Student: The site's most distinctive residue is a cysteine, one of an adjacent pair on a loop. It belongs to our target, ArsD, an arsenical resistance operon repressor from Bacillota.

The target sequence: MKKMYIYEGAMCCSTGVCGPSPDEELMRVSTLVDKLKKSGASIERYNLTNNTKEFVENKTVNSLLDEKGEDVLPVVIVDDEVVMTAKYPSNEEFYEMLFLDGDAIEETNNDGGSCCSGSGCCC

The starting nanobody: QVQLQESGGGLVQAGGSLRLSCAASGSSHALDNMGWYRQAPGKQREFVAISYEDLRVVAGSVKGRFTISRDNAKNTVYLQMNSLEPEDTAVYYCNVVVDGVQYWGQGTQVTVSA

Computed backbone of the complex, before any changes:
């Protein structure tokens, strides 16, 4: 299985949520990432506020940020290659990036887009 | 025990400039990042700029207008704010990281009048 890293924008408040309401895309991504990790996927998420060192240590991400600024985030990296910038993958794109390149994964229980699993719809 | 002292805020006319400073004291060792965030009335705190080693990142809304710099000898981060707009009105907060722990300043008010 492939290893994915998601370098995300700033989480800039004490509550971990920026803005008056939660971002629906961040809720979707958090729900899917949790599901994929429970299925054995290797996914790491770093945000600019809490994980700044990781942004500097990845020279590709560092250079993208230096050139394009925050607007380049999120940056998605799979097996040391940038596969997406400036947006989060769709649920289908997550599966394609992690499983289709040489790994056979049968489609199972893909409920799509539900944001809530247990305690929260927030990131 | 890190202490942050922000300065440089104030009232300025639209199109004007301000330079914010934030000096960190009470740490004898490396600062990981230094940065700026802001909070306008009725909004959540938002990212403005961050500096760590050679990394310099500004928010898209201020790109081309704001510049972050730092003086490691003084443990000080600066925010040069040019072409200020009324929408830049907010309390600006300094943020630093020391040994993996985030510290926040008390904030300095920036008010941009039309």
């Amino acid at each position: 299985m492939k290893k994915m890293y998601i370098y995300e924008g700033a989480m800039c408040c004490s509550t971990g949520v920026c803005g008056p309401s939660p971002d629906e895309e961040l809720m979707r991504v958090s729900t899917l990432v949790d599901k994929l990790k429970k299925s054995g996927a290797s996914i790491e998420r770093y945000n600019l506020t809490n994980n700044t060192k990781e942004f500097v240590e990845n020279k590709t991400v560092n250079s993208l940020l230096d050139e394009k600024g925050e607007d380049v985030l999120p940056v998605v990296i799979v097996d040391d290659e940038v596969v997406m910038t400036a947006k989060y993958p769709s649920n289908e794109e997550f599966y394609e990036m992690l499983f289709l390149d040489g790994d056979a994964i049968e489609e199972t229980n893909n409920d799509g887009g539900s944001c809530c699993s247990g305690s929260g719809c927030c990131c | 025990q890190v202490q942050l002292q922000e300065s440089g805020g104030g009232l300025v006319q639209a199109g004007g400039s301000l330079r914010l400073s934030c000096a960190a004291s009470g740490s004898s060792h490396a600062l990981d990042n230094m940065g700026w965030y802001r909070q306008a009335p009725g909004k959540q705190r938002e990212f403005v700029a961050i500096s760590y080693e050679d990394l310099r990142v500004v928010a898209g809304s201020v790109k081309g207008r704001f510049t972050i710099s730092r003086d490691n000898a003084k443990n000080t981060v600066y925010l040069q704010m040019n072409s200020l707009e009324p929408e830049d009105t907010a309390v600006y907060y300094c943020n630093v990281v020391v040994d993996g722990v985030q510290y926040w300043g008390q904030g300095t008010q920036v008010t941009v009048s039309a």

Tutor: Numbering runs sequentially along each chain, with no antibody scheme. All structures and binding effects here are computed, and none has been tested experimentally. Each trial mutates the binder and is compared with the baseline, the best design so far.

Student: First comes tyrosine in place of Asn33, which in CDR1 hydrogen-bonds to the target's Thr52. True or false: this would boost predicted affinity.

Tutor: False; it stays about level. The ring rests on the target's Thr49 and Thr52, but that hydrogen bond goes, as does one from the binder's Gln102 to the target's Asn50. Gains and losses may cancel.

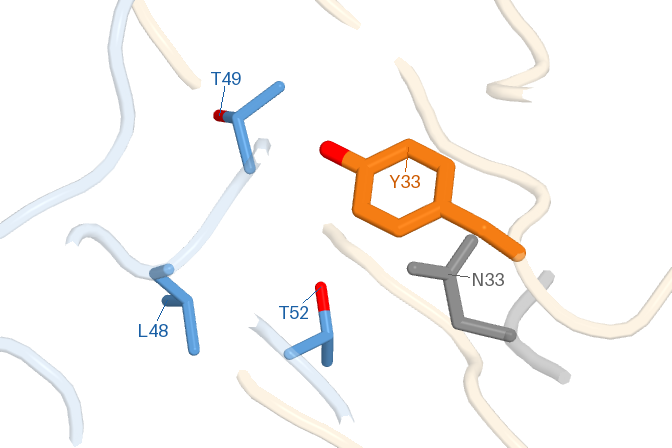
Tyrosine (orange) replaces Asn33 (gray) beside the target's Leu48, Thr49 and Thr52 (blue). In every panel, a dashed line is a polar contact in that particular model; the text goes by what most predictions agree on, which may be fewer bonds.

Student: Take phenylalanine in place of Gln102, the CDR3 residue bonded to the target's Asn50. Is predicted binding tighter or looser?

Tutor: Neither. The ring lies against the target's Thr49 and Asn50, and the binder's Tyr37 gains a hydrogen bond to the target's Met11 backbone, perhaps offsetting the lost bond.

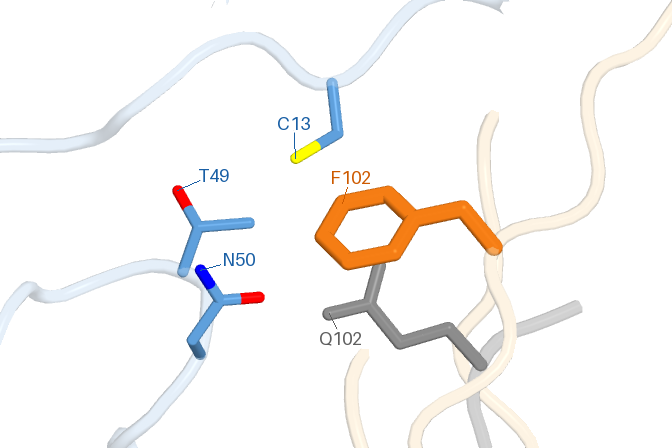
Phenylalanine replaces Gln102 near the target's Cys13, Thr49 and Asn50.

Student: Evaluate three CDR2 mutations: serine in place of Ile50, phenylalanine in place of Asp54 and tyrosine in place of Val57. Ile50 touches the target's Leu48, Val57 meets Leu48, Leu65 and Glu70, and Asp54 has no steady contact.

Tutor: A far worse binder by prediction, with no reliable placement on the target. Disturbing the nonpolar contacts around Leu48 could be responsible, but no single mutation can be blamed.

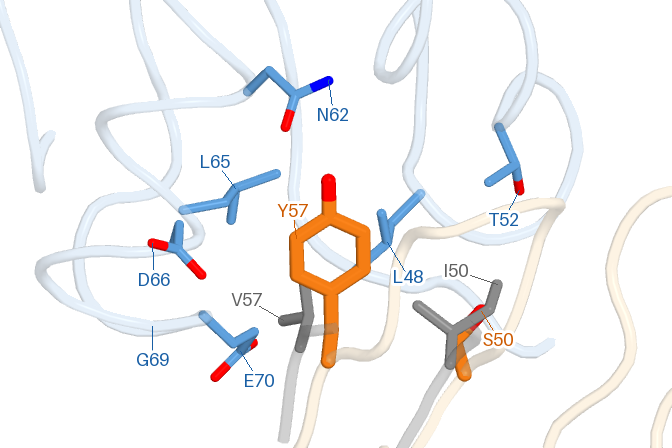
Tyrosine replaces Val57 and serine replaces Ile50 near the target's Leu48, Leu65 and Glu70.

Student: In CDR2, Tyr52 lies along the target's helical Thr52, Lys53 and Val56. Would arginine in place of Tyr52 raise predicted affinity?

Tutor: No, it holds roughly steady. Arginine reaches the same residues, so its long side chain can apparently stand in for the ring.

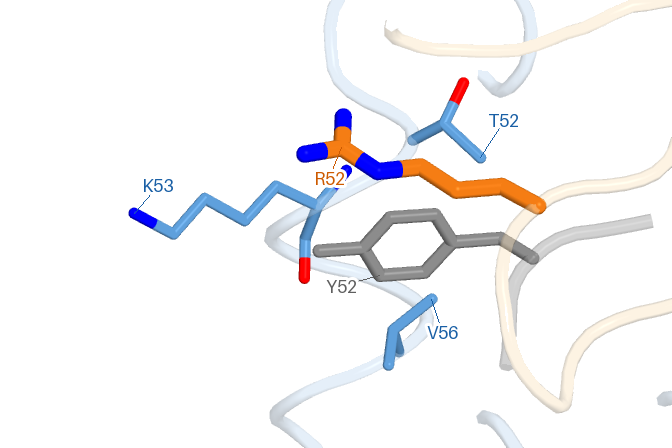
Arginine replaces Tyr52 beside the target's Thr52, Lys53 and Val56.

Student: Now leucine in place of Val57, the neighbor of the target's Leu48, Leu65 and Glu70. Tighter or looser in the model?

Tutor: Tighter, and this becomes the baseline. Leucine keeps Leu48 and Glu70 and trades Leu65 for Gly69. The binder's Val97 now meets the target's Thr49, and its Gln102 bonds to the target's Met11 backbone, though its Lys63 loses a bond to the target's Lys68 backbone. The longer side chain may reseat the binder favorably.

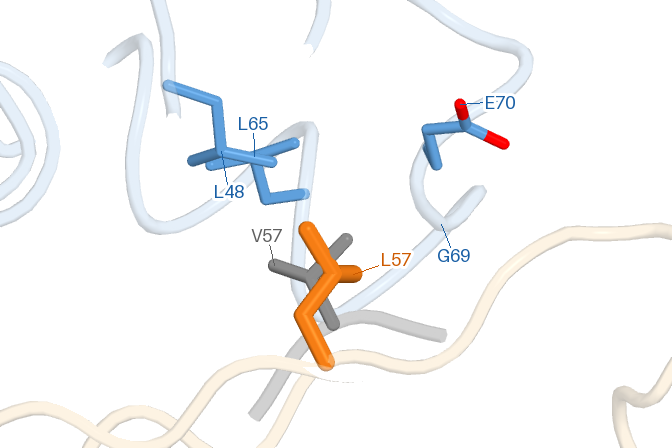
Leucine replaces Val57 among the target's Leu48, Leu65, Gly69 and Glu70.

Student: So Gln102 now touches the target's Thr49 and bonds to Asn50 and the Met11 backbone. How does leucine in place of Gln102 rate?

Tutor: As a worse binder, computationally. Leucine keeps only Thr49, and the binder's Val97 loses that threonine, although its Tyr37 picks up the target's Met11. Glutamine probably has more to lose in this baseline, and leucine, unlike phenylalanine, misses Asn50.

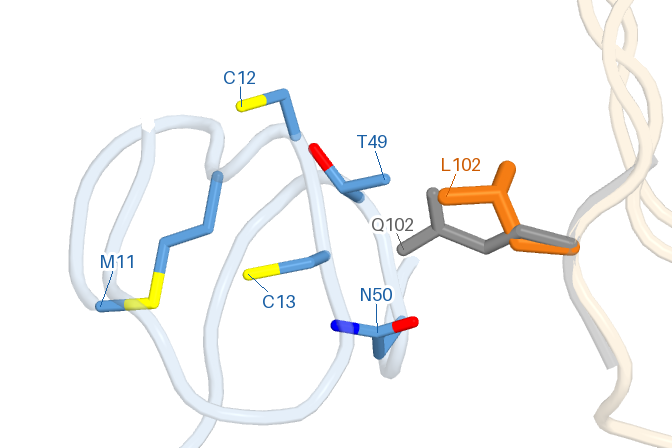
Leucine replaces Gln102 near the target's Met11, Cys12, Thr49 and Asn50.

Student: Val97, in CDR3, leans on the target's Thr49. True or false: proline in place of Val97 would boost predicted affinity.

Tutor: False; it goes down. Proline only grazes Thr49, and the binder's contacts from Tyr37 to Ala10, Ile50 to Leu48 and Gln102 to the Met11 backbone disappear. Its rigid ring may distort the base of CDR3.

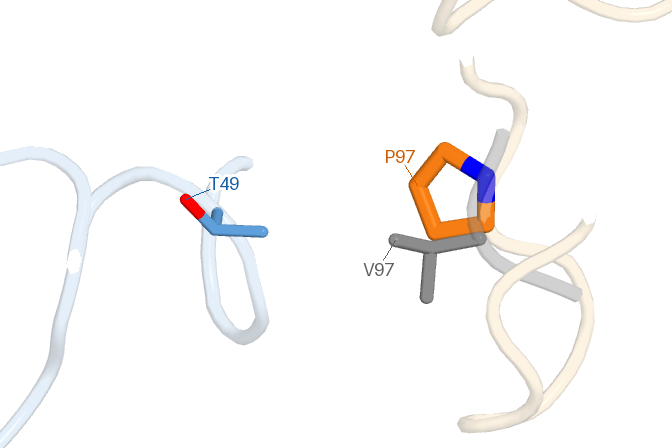
Proline replaces Val97 beside the target's Thr49.

Student: Leu55, in CDR2, currently touches just the target's Val56. With tryptophan in place of Leu55, is modelled binding tighter or looser?

Tutor: Tighter, giving a new baseline. Tryptophan spans the target's Thr52, Val56, Asn62 and Leu65 and hydrogen-bonds to Asn62. The binder's Val97 gains the target's Asn50, while its Leu57 leaves Gly69 and Glu70. A broad ring with a hydrogen-bond donor seems to suit this partly polar surface.

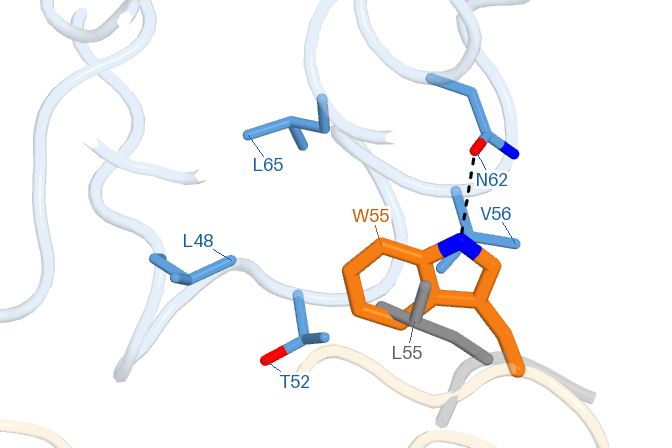
Tryptophan replaces Leu55 by the target's Thr52, Val56, Asn62 and Leu65, with the old binder laid onto the new pose.

Student: Evaluate aspartate in place of Asn95, a CDR3 residue that merely brushes the target's Thr49.

Tutor: A worse binder, as predicted. Aspartate also only brushes Thr49, but the binder's Val97 loses the target's Asn50, and its Gln102 loses Cys12 and the Met11 backbone bond. A negative charge at the interface may unsettle these neighbors.

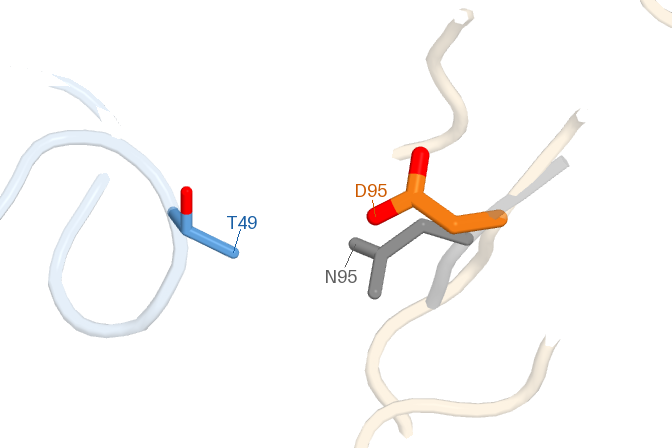
Aspartate replaces Asn95 near the target's Thr49.

Student: Consider aspartate in place of Ile50, lysine in place of Val58 and serine in place of Gly100. Ile50 now contacts the target's Thr52, Val58 skims Glu70, and Gly100 has no steady partner. Does predicted affinity rise?

Tutor: No, it falls sharply, and no dependable complex emerges. Burying a charge at position 50 is a plausible cause, though the mutations are not separated.

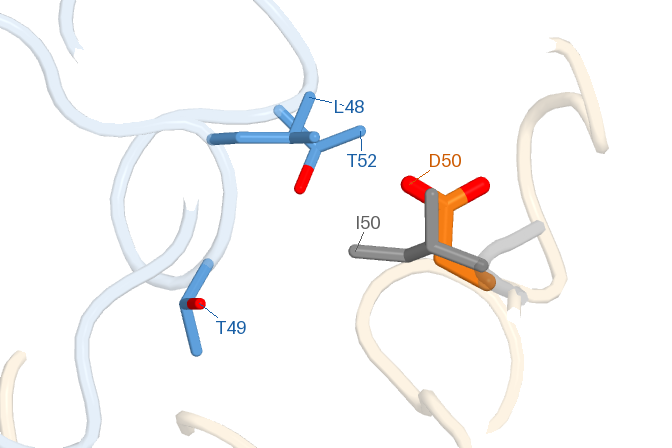
Aspartate replaces Ile50 near the target's Leu48, Thr49 and Thr52, with the variant laid onto the earlier pose.

Student: Ala59, in CDR2, hardly reaches the target's Glu70. Is histidine in place of Ala59 expected to bind tighter or looser?

Tutor: Neither, so the baseline stands. Histidine contacts Glu70 and hydrogen-bonds to it, while the binder's Ile50 loses the target's Thr52. An exposed bond competes with water and may add little.

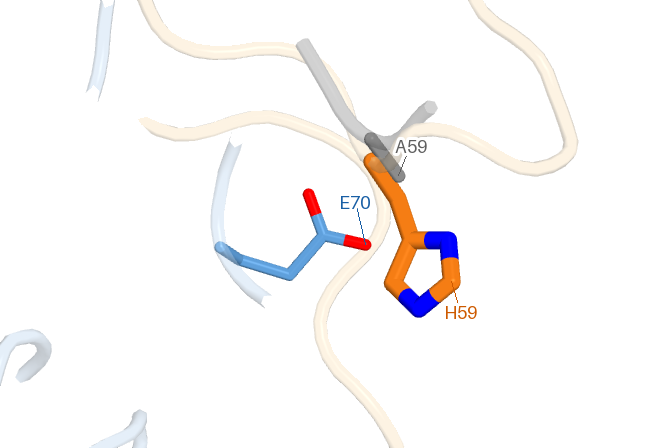
Histidine replaces Ala59 beside the target's Glu70.

Student: Val97 sits against the target's Thr49 and Asn50. Is tyrosine in place of Val97 better, worse or equivalent?

Tutor: Worse, according to the model. Tyrosine keeps Asn50 but misses Thr49. Proline also weakened that contact, suggesting that valine's compact, branched shape fits the threonine.

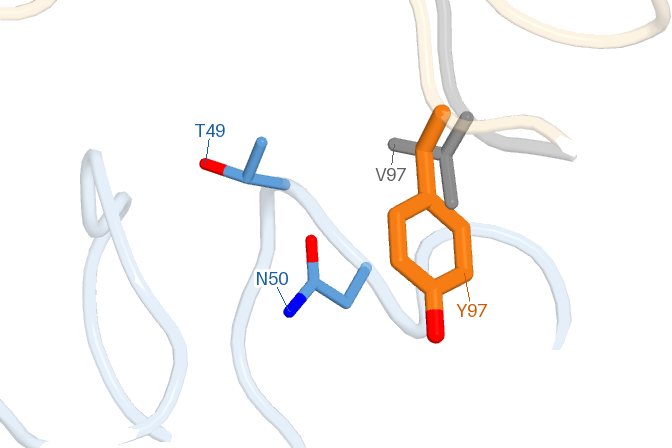
Tyrosine replaces Val97 near the target's Thr49 and Asn50.

Student: Tyr52 still covers the target's Thr52, Lys53 and Val56. True or false: proline in place of Tyr52 would boost computed affinity.

Tutor: False; it drops steeply. Proline retains only Thr52, and the binder's Val97 loses the target's Asn50. New contacts from the binder's Trp55 to Phe55 and Lys63 to the Asp66 backbone do not compensate. Proline lacks the reach of tyrosine or arginine and may bend CDR2.

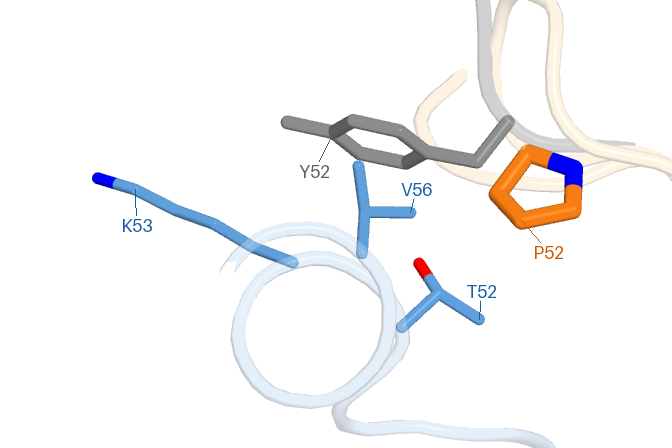
Proline replaces Tyr52 beside the target's Thr52, Lys53 and Val56.

Student: Take serine in place of Asn33, isoleucine in place of Val98 and leucine in place of Val101. Asn33 now bonds to the target's Thr49 backbone, and neither CDR3 valine has a steady contact. Tighter or looser by prediction?

Tutor: Tighter, and all three join the baseline. Serine keeps the bond, the other two make no lasting contact, and the binder's Val97 loses the target's Asn50. The contacts do not explain the gain, and no one mutation can take credit.

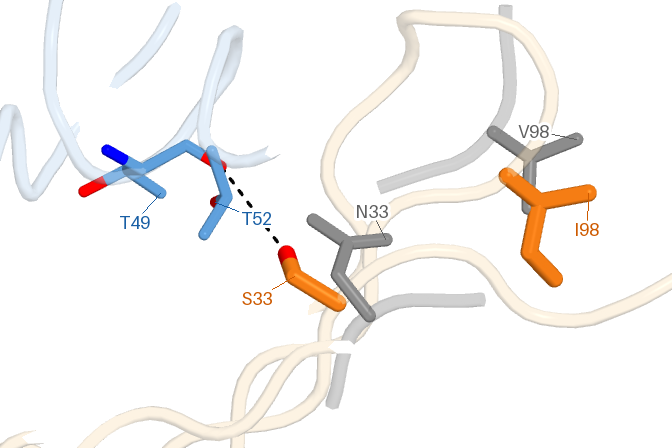
Serine replaces Asn33 and isoleucine replaces Val98, shown with the target's Thr49 and Thr52.

Student: Evaluate leucine in place of Trp55, which now touches the target's Leu48, Thr52, Val56, Asn62 and Leu65 and bonds to Asn62.

Tutor: A worse binder in the prediction. Leucine holds only Val56, and the binder's Ser33 loses its backbone bond, although Leu57 regains the target's Gly69 and Glu70. This reversal supports the value of the large ring.

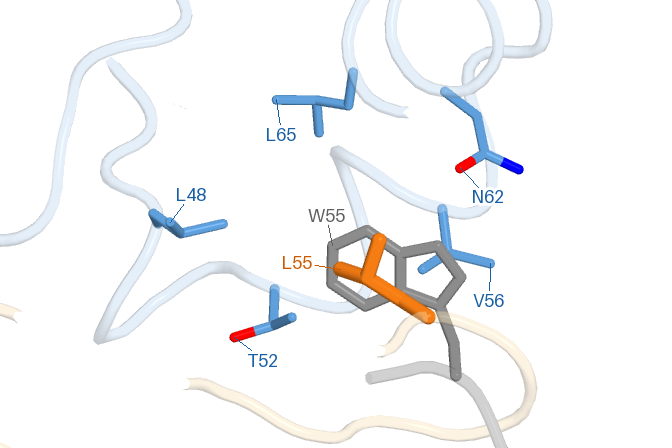
Leucine replaces Trp55 near the target's Leu48, Thr52, Val56, Asn62 and Leu65.

Student: Consider glycine in place of Tyr52, isoleucine in place of Val97 and alanine in place of Gln102. On the target, Tyr52 covers Thr52, Lys53 and Val56, Val97 meets Thr49, and Gln102 touches Thr49 and bonds to Asn50 and the Met11 backbone. Would predicted affinity rise?

Tutor: No, it falls greatly, leaving no trustworthy binding arrangement. Trimming two contacting side chains probably removes too much, but each mutation's share is unknown.

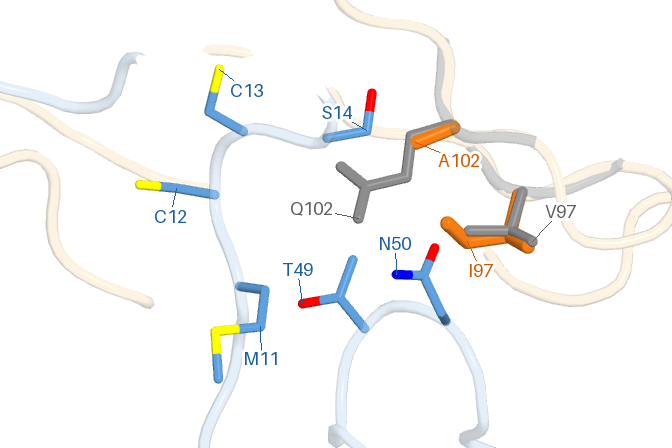
Alanine replaces Gln102 and isoleucine replaces Val97 near the target's Met11, Thr49 and Asn50, with the variant laid onto the earlier pose.

Student: Which design is best overall?

Tutor: The one carrying Ser33, Trp55, Leu57, Ile98 and Leu101. It is predicted to bind far better than the start, with a confidently modelled interface.

Its sequence: QVQLQESGGGLVQAGGSLRLSCAASGSSHALDSMGWYRQAPGKQREFVAISYEDWRLVAGSVKGRFTISRDNAKNTVYLQMNSLEPEDTAVYYCNVVIDGLQYWGQGTQVTVSA

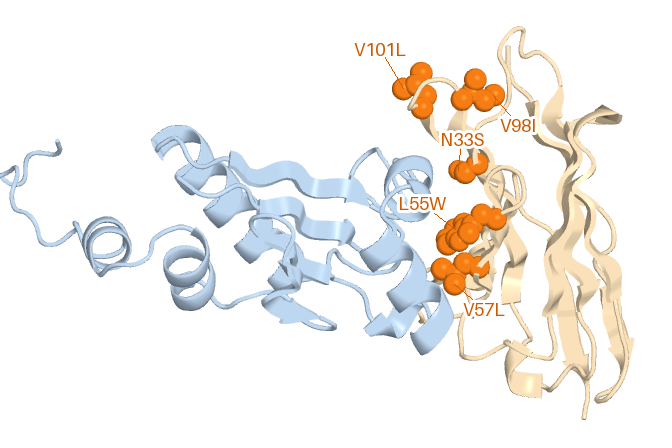
The whole final complex, with the target pale blue, the binder pale orange and side chains that differ from the start as orange spheres.

Student: What does this target want from a binder?

Tutor: The predictions favor broad coverage from CDR2: tryptophan at 55 bonding to the target's Asn62, leucine at 57 against Leu48 and Leu65, and a long side chain at 52, tyrosine or arginine, along the helix. The binder's Ile50 and Phe47 add nonpolar contact with the target's Leu48.

At the target's loops, they favor compact valine at 97 against Thr49 and glutamine at 102 bonding to Asn50 and the Met11 backbone. The binder's Ser33 and Tyr37 bond to Thr49, while its framework Arg45 and Trp104 meet the target's Cys12.

They disfavor proline at 52 or 97, tyrosine at 97, aspartate at 95, and leucine at 55 or 102. Polar replacements at 50 look risky too, though they appear only alongside other mutations.